Side-chain replacements in a minibinder directed at 5-hydroxyisourate hydrolase

The surface of 5-hydroxyisourate hydrolase covered by the binder consists of several β-strands, a loop near the N-terminus and the C-terminal tail. The binder is a helical protein of 83 residues that meets this surface mainly through its second helix. No experimental measurements are involved, and all structures and binding effects are computational predictions.

Target sequence: MSISTHVLDTMRGTPAAGLGVSLHRREPDGDWKEVAQAETDSDGRVGEMTNDELEPAEYRLEFDTRPYFERSGLSAFYPSVLVVFSFEGGHLHVPLLLTAYGYTTYKGT

Starting binder sequence: SPFLTPEQERFIARVLIKAFFQGIPEENVHRTARFILEHFLGDELSDEEIERMARRMAREMKALYEALAARGGTEADFERYLQ

Here is the predicted structure of the unmutated complex.
């Protein structure tokens, strides 16, 4: 049971490899606590954000998109991209389509 | 198509038309289409079938983009066109 992601650099039509991704859980006080950190692999994937059992909660993925673009010499508009969602167990896939100045996300199958 | 729900088709169409308005070349737009289709249909279709579908969708959306752009249309006009 886990959360996964897959990141495409839509400007280049290639996987976004080496992109930092962190997972945060919303705490009862309304703050976010980091519970996992990973990098996308050569195919732009994180297969499991953590091996730990994740409890049902609101979670947030944070994609470190600006450093990714800056390594390629591109100026990015957003410092990072944040995606908030509810997790109720099982496996959840959260893909990201990324440009330097925009993004799209959706629930994967 | 018989493999996608109407909602999935509209989602992909919106993503692809937005990419064309952003100046992304068709070569990379079809790769975006393939990426989405793999997540929707990867268990039902072969890689070759997905590639063909992605290329067709990108060509069709490029033609629509060019028609809208020739009339001075914008991304917002596409949304009204669909709905």
């Amino acid at each position: 049971m886990s959360i996964s992601t897959h990141v495409l650099d839509t400007m280049r039509g290639t996987p976004a490899a080496g992109l930092g991704v962190s997972l945060h859980r919303r705490e009862p006080d309304g703050d976010w606590k980091e519970v996992a950190q990973a990098e996308t692999d050569s195919d732009g994937r994180v297969g499991e954000m953590t091996n730990d059992e994740l409890e049902p909660a609101e979670y947030r993925l944070e994609f470190d998109t600006r450093p990714y673009f800056e390594r390629s010499g591109l100026s990015a508009f957003y410092p990072s991209v944040l995606v908030v969602f509810s997790f109720e167990g099982g496996h959840l896939h959260v893909p990201l389509l990324l440009t330097a100045y925009g993004y799209t996300t959706y629930k994967g199958t | 198509s018989p493999f996608l729900t109407p909602e999935q088709e509209r989602f992909i169409a919106r993503v692809l038309i937005k990419a064309f308005f952003q100046g992304i070349p068709e070569e990379n737009v079809h790769r975006t289409a393939r990426f989405i289709l793999e997540h929707f249909l990867g268990d039902e279709l072969s890689d070759e079938e997905i590639e063909r579908m992605a290329r067709r969708m990108a060509r069709e959306m490029k033609a629509l983009y060019e028609a809208l752009a020739a009339r001075g249309g914008t991304e917002a006009d596409f949304e009204r066109y669909l709905q």

Each mutant carries a replacement in the binder and is compared with the baseline, the best design up to that point.

The first mutant is p.His39Asp, in helix 2. Binder His39 hydrogen-bonds to target His6, His93 and Tyr106, rests against His6 and Pro95, and bonds through its backbone to Thr109. Should this replacement be made, recognition of the target is predicted to improve greatly, and the mutant becomes the baseline. Asp39 keeps the bonds to target His93, Tyr106 and Thr109, and leans on His93 in place of His6 and Pro95. A short carboxylate probably suits this polar site better than an imidazole ring.

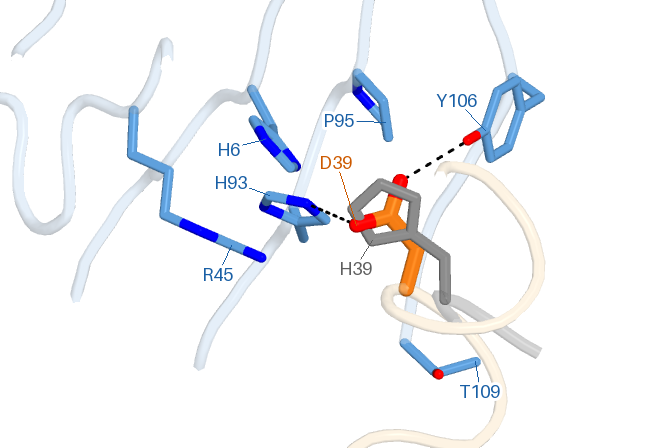
Binder p.His39Asp beside target His6, His93, Tyr106 and Thr109, with the old side chain gray, the new one orange and target residues blue. These views use one predicted model apiece and draw its polar contacts as dashes; the text counts only contacts that most of the models share.

In helix 1, p.Phe11Leu replaces a ring that lies against target Thr104 and Tyr106. Its predicted effect is improved target engagement, and it is carried forward. Leu11 touches only Tyr106. Binder Asp39 also shifts, exchanging its bonds to target His93 and Tyr106 for contact with Gly108 and further bonding to Thr109. The smaller side chain may let the binder settle closer to the target's tail.

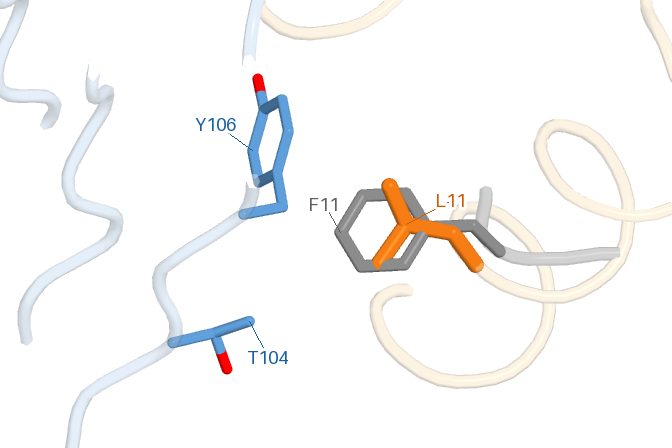
Binder p.Phe11Leu with target Thr104 and Tyr106.

The replacement p.Ile36Met alters a helix 2 residue seated on target Leu97 and Tyr106. In terms of predicted binding, it is a step backward, and the baseline stands. Methionine reaches the same partners, but binder Asp39 loses part of its hold on target Gly108 and Thr109 and bonds to His93 again. A flexible chain may fill this site less snugly than branched isoleucine.

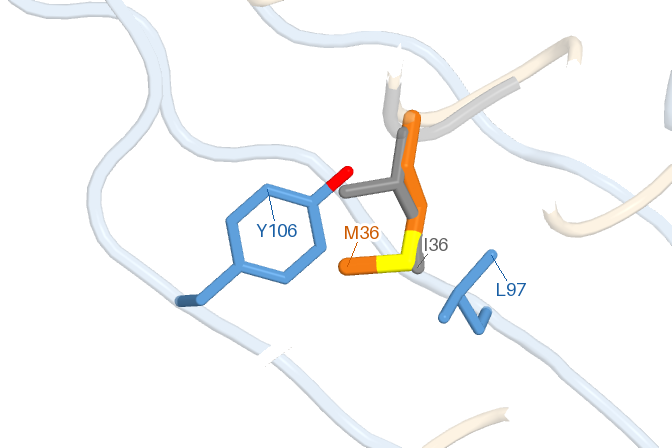
Binder p.Ile36Met with target Leu97 and Tyr106.

Binder Arg31, in helix 2, lies over target Gly13. Should p.Arg31His be made, recognition is expected to deteriorate sharply, so arginine stays. Histidine still meets Gly13, while binder Ile24 loses target Thr10 and binder Asp39 loosens from the tail. Arginine's length or positive charge may matter, although its direct contact does not explain the loss.

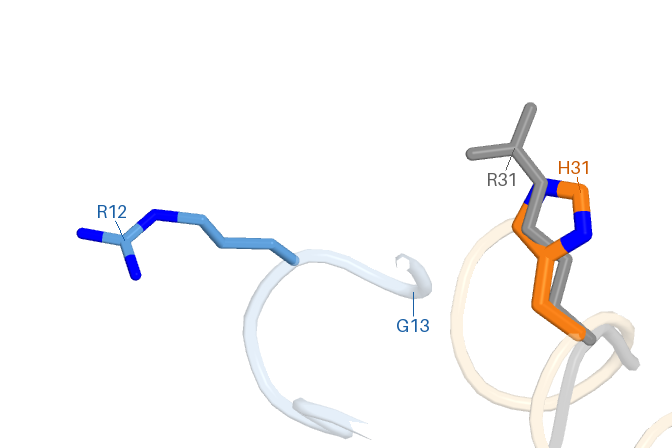
Binder p.Arg31His with target Arg12 and Gly13.

The mutant p.Ala19Leu enlarges a helix 1 residue that has no persistent contact with the target. Modelled engagement is much reduced, and the replacement is dropped. Leu19 reaches target Thr10, but binder Ile24 loses that same partner and binder Asp39 leaves target Gly108. The added bulk seems to displace an existing contact in making a new one.

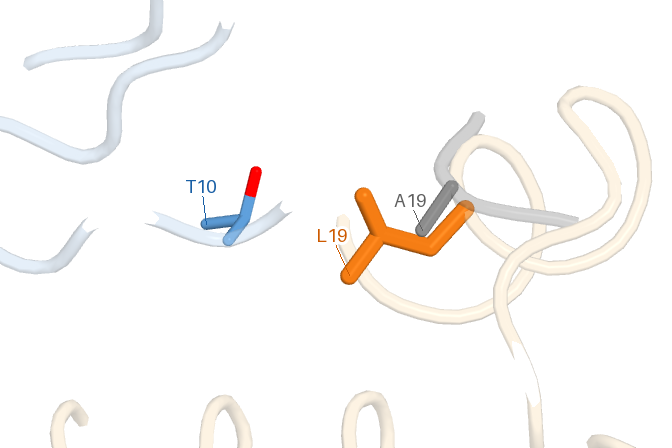
Binder p.Ala19Leu with target Thr10.

With p.Arg31Met, the arginine over target Gly13 gives way to a long, uncharged chain. For predicted binding this is a large step backward, and the baseline is unchanged. Met31 preserves the Gly13 contact, yet binder Ile24 parts from target Thr10 and binder Asp39 loses a bond to target Thr109. A long nonpolar chain is apparently insufficient, which suggests a role for the guanidinium group.

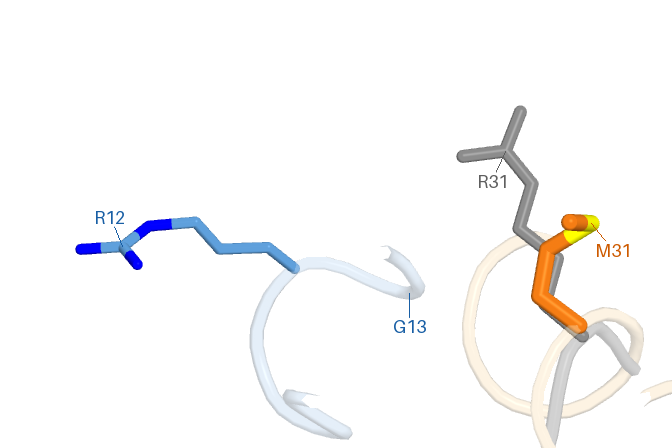
Binder p.Arg31Met with target Arg12 and Gly13.

Binder Phe35, in helix 2, spreads across target His6, Val7, Leu8, Pro95 and Leu97. Should p.Phe35Leu be made, predicted recognition deteriorates markedly, so phenylalanine is retained. Of those partners leucine keeps only Leu8, and it now meets target Thr14 and Pro15, while binder Thr32 moves from target Leu8 to Thr10. The broad ring probably bridges the neighboring strands and holds the helix in register.

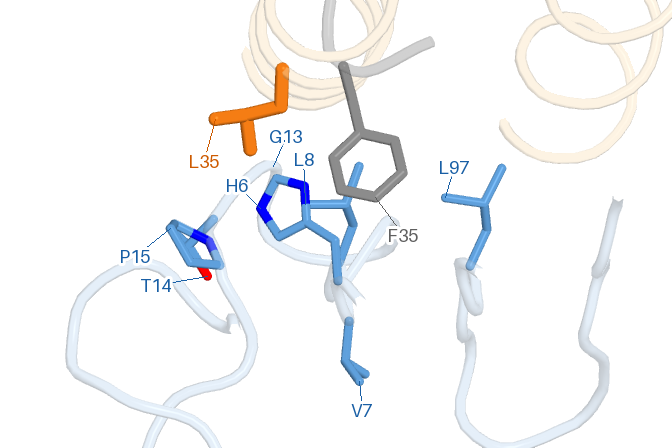
Binder p.Phe35Leu with target His6, Val7, Leu8, Thr14, Pro15 and Leu97.

The replacement p.Ile36Tyr puts an aromatic ring where isoleucine meets target Leu97 and Tyr106. The computed effect on engagement is a large reduction, and the mutant is set aside. Tyrosine touches both residues, but binder Val15, Ile24 and Thr32 lose target Leu97, Thr10 and Leu8, respectively. An oversized side chain here may prop the binder away from the strands.

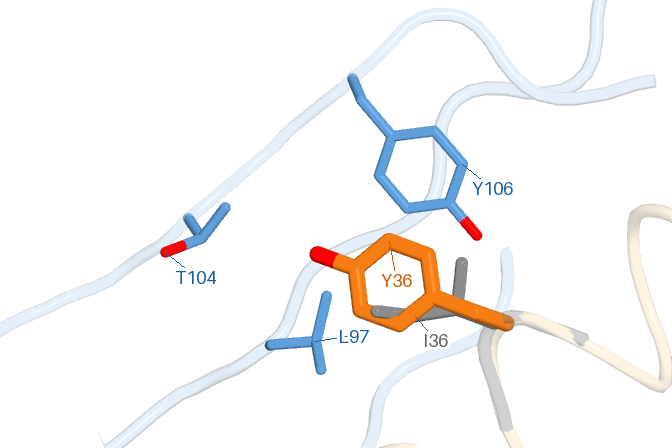
Binder p.Ile36Tyr with target Leu97, Thr104 and Tyr106.

In p.Asp39Asn, a neutral amide replaces the carboxylate of a residue that touches target Gly108 and bonds to Thr109. In terms of predicted binding, this falls far behind the baseline and is not kept. Asn39 bonds to target His6 and His93 and lies against Pro95 and Tyr106, holding Thr109 only through its own backbone. Because the two side chains are nearly equal in size, the negative charge is likely to matter more than the breadth of contact.

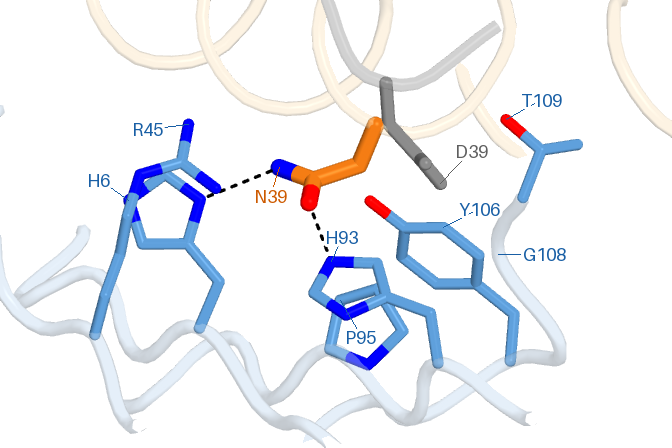
Binder p.Asp39Asn with target His6, His93, Pro95, Tyr106, Gly108 and Thr109.

The mutant p.Asp39Glu keeps the charge beside target Gly108 and Thr109 and adds a methylene group. Should it be made, recognition is predicted to deteriorate greatly, so aspartate remains. Glu39 still bonds to the Thr109 backbone, but rests on target Tyr106 instead of Gly108. Binder Phe35 loses target Pro95, and binder Ile36 loses target Tyr106. The longer acid appears to disturb the adjacent hydrophobic packing.

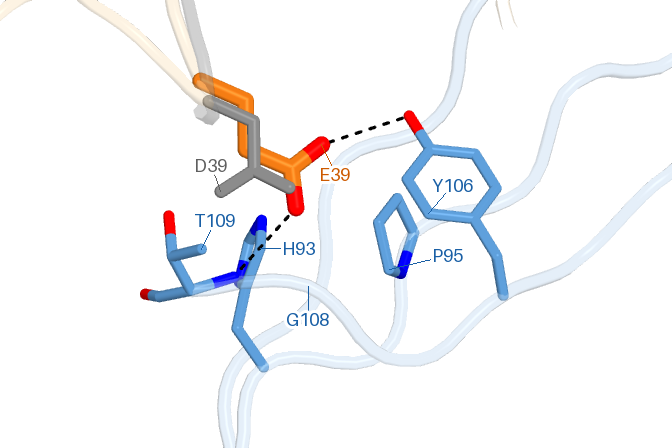
Binder p.Asp39Glu with target Pro95, Tyr106, Gly108 and Thr109.

Binder Asn28, early in helix 2, hydrogen-bonds to the backbone of target Met11 and touches Gly13. The predicted effect of p.Asn28Glu is far weaker engagement, and the baseline holds. The mutant cannot be placed reliably on the target, so its contacts are unknown. One possible cause is that glutamate, unlike asparagine, cannot donate a side-chain hydrogen bond to a backbone carbonyl.

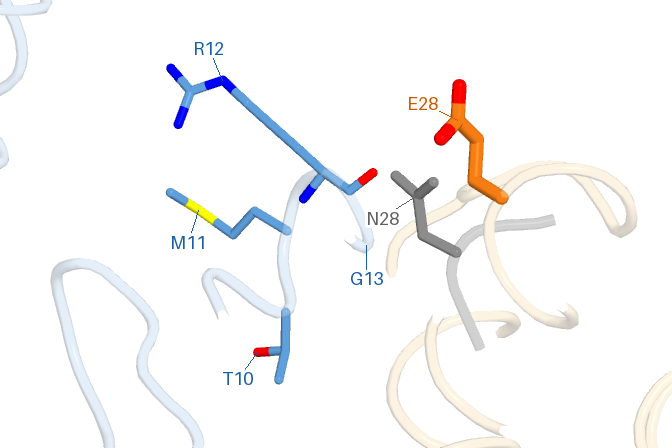
Binder p.Asn28Glu with target Thr10, Met11, Arg12 and Gly13.

The replacement p.Asn28Val puts a small nonpolar group in place of the amide bonded to target Met11. In terms of modelled binding, it is a large step backward and is discarded. Valine lies against target Arg12 without the Met11 bond, and a new bond from binder Arg31 to the backbone of target Arg12 does not compensate. Asparagine probably fixes this end of the helix to the target loop.

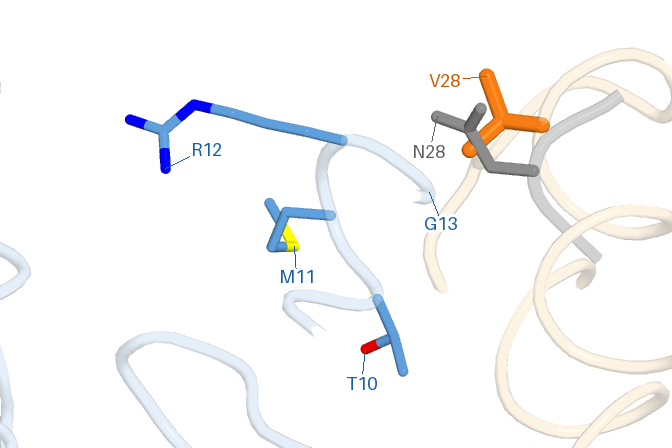
Binder p.Asn28Val with target Thr10, Met11, Arg12 and Gly13.

Binder Thr32, in helix 2, sits against target Leu8 and Leu97. Should p.Thr32Ala be made, recognition is predicted to improve, and this mutant becomes the baseline. Alanine only grazes target Leu8, Thr10 and Leu97. Elsewhere, binder Val15 moves from target Leu97 to Thr104, binder Gln22 bonds to target Thr99, and binder Asp39 regains its bond to target Tyr106. Removing a hydroxyl and some bulk from between the leucines may let both helices seat better.

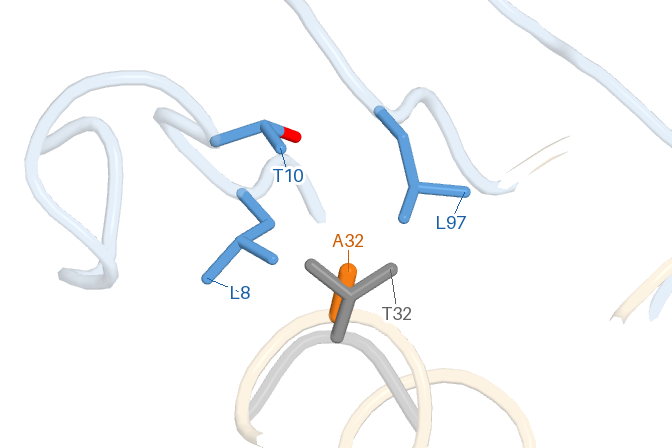
Binder p.Thr32Ala with target Leu8, Thr10 and Leu97.

On this baseline, p.Asp39His restores the starting residue where aspartate bonds to target Tyr106 and Thr109 and touches Gly108. Computed engagement is greatly reduced, and aspartate is kept. Histidine contacts only target Pro95, with none of those hydrogen bonds. The preference for a short acid thus seems to persist after the changes at binder positions 11 and 32.

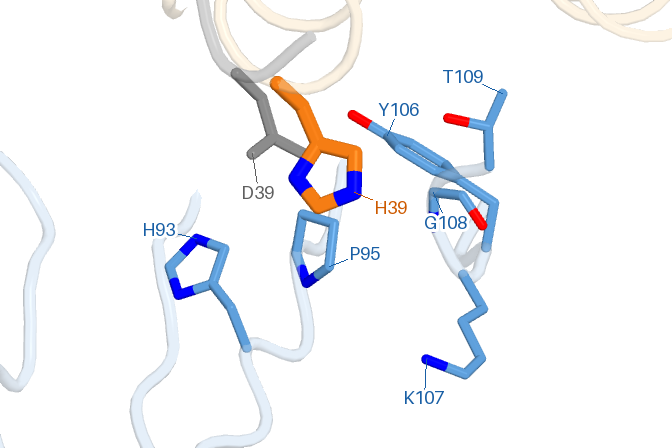
Binder p.Asp39His with target Pro95, Tyr106, Gly108 and Thr109.

The mutant p.Arg31Tyr exchanges the arginine over target Gly13 for a flat ring. In terms of predicted binding, it is a step backward and is not adopted. Tyrosine covers Gly13 and nothing else changes at the interface, so the contacts offer no explanation. Like histidine and methionine, it lacks arginine's dependable positive charge, which may be the common cause.

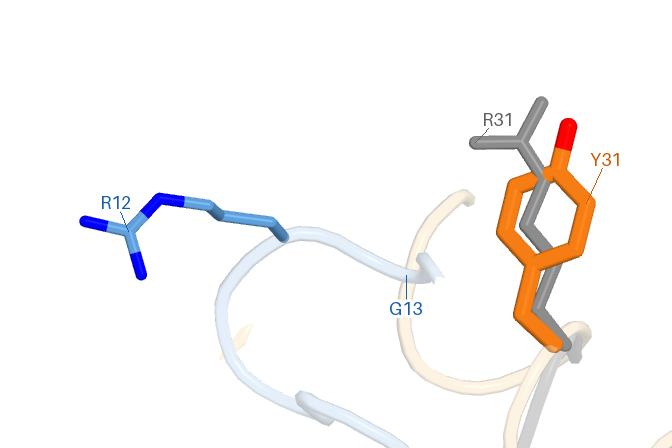
Binder p.Arg31Tyr with target Arg12 and Gly13.

The replacement p.Ile36Gln introduces a polar amide where isoleucine rests on target Leu97 and Tyr106. Should it be made, recognition is expected to deteriorate, so isoleucine stays. Glutamine keeps both partners and binder Val15 regains target Leu97, but binder Asp39 loses its bond to target Tyr106 and binder Phe40 leaves target Thr109. Together with methionine and tyrosine, this suggests a site suited to a compact, branched hydrocarbon.

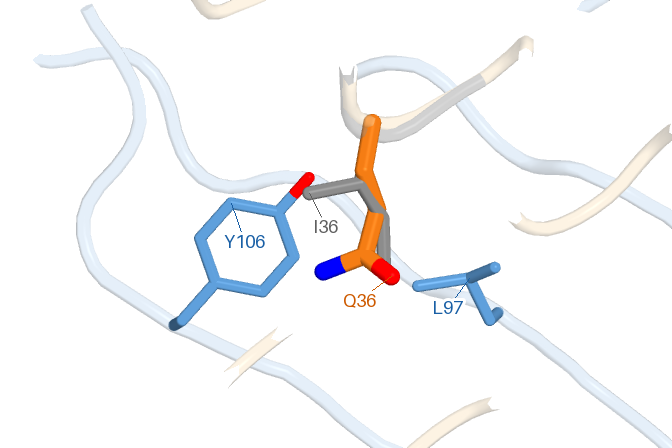
Binder p.Ile36Gln with target Leu97 and Tyr106.

In helix 3, p.Arg59Ala shortens a residue that makes no lasting contact with the target. Predicted engagement is comparable to that of the baseline, which is retained. Alanine makes no such contact either, and the position probably lies too far from the interface to matter.

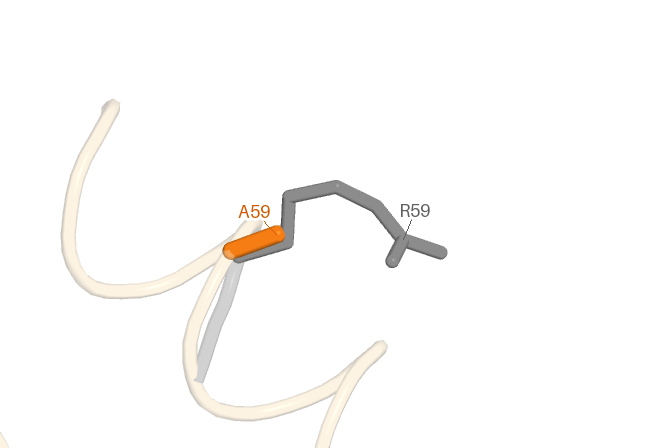
Binder p.Arg59Ala, with no target residue near enough to be drawn.

The best design overall is p.Phe11Leu/p.Thr32Ala/p.His39Asp. It is predicted to bind far better than the starting design, and its interface is modelled with confidence.

Final binder sequence: SPFLTPEQERLIARVLIKAFFQGIPEENVHRAARFILEDFLGDELSDEEIERMARRMAREMKALYEALAARGGTEADFERYLQ

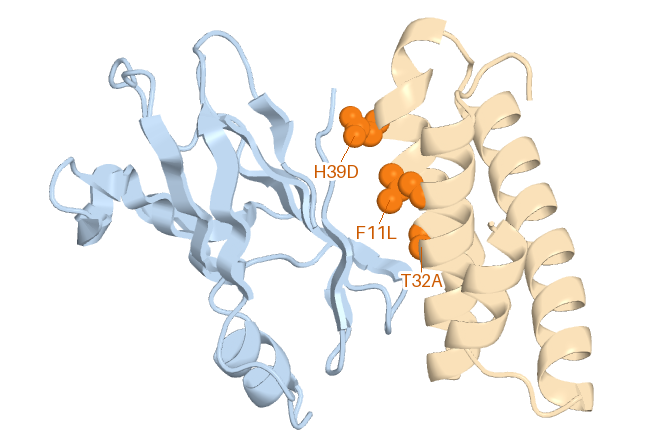
The final complex, with the target pale blue, the binder pale orange and the side chains that differ from the start as orange spheres.

The predictions favor a binder whose second helix carries the interface, with a hydrophobic center between polar anchors. At the center, they favor an aromatic ring at binder position 35 spanning the target strands, a small alanine at 32, and a branched isoleucine at 36 against target Leu97 and Tyr106. One anchor is binder Asn28, bonded to the backbone of target Met11, with binder Arg31 nearby over target Gly13. The other is binder Asp39, whose short reach and negative charge both appear necessary beside target Tyr106 and Thr109. In helix 1, leucine is preferred to phenylalanine at position 11. Binder Val15, Lys18, Gln22, Ile24 and Phe40 complete the modelled interface, although their preferences are untested.

The predictions argue against added bulk at binder positions 19 and 36, a flexible or polar chain at 36, loss of the ring at 35, and loss of the amide at 28 or the arginine at 31. Even close relatives of aspartate are disfavored at 39. On this surface, keeping or adding a local contact is often insufficient, and the favored side chains appear to be those that also leave their neighbors well seated.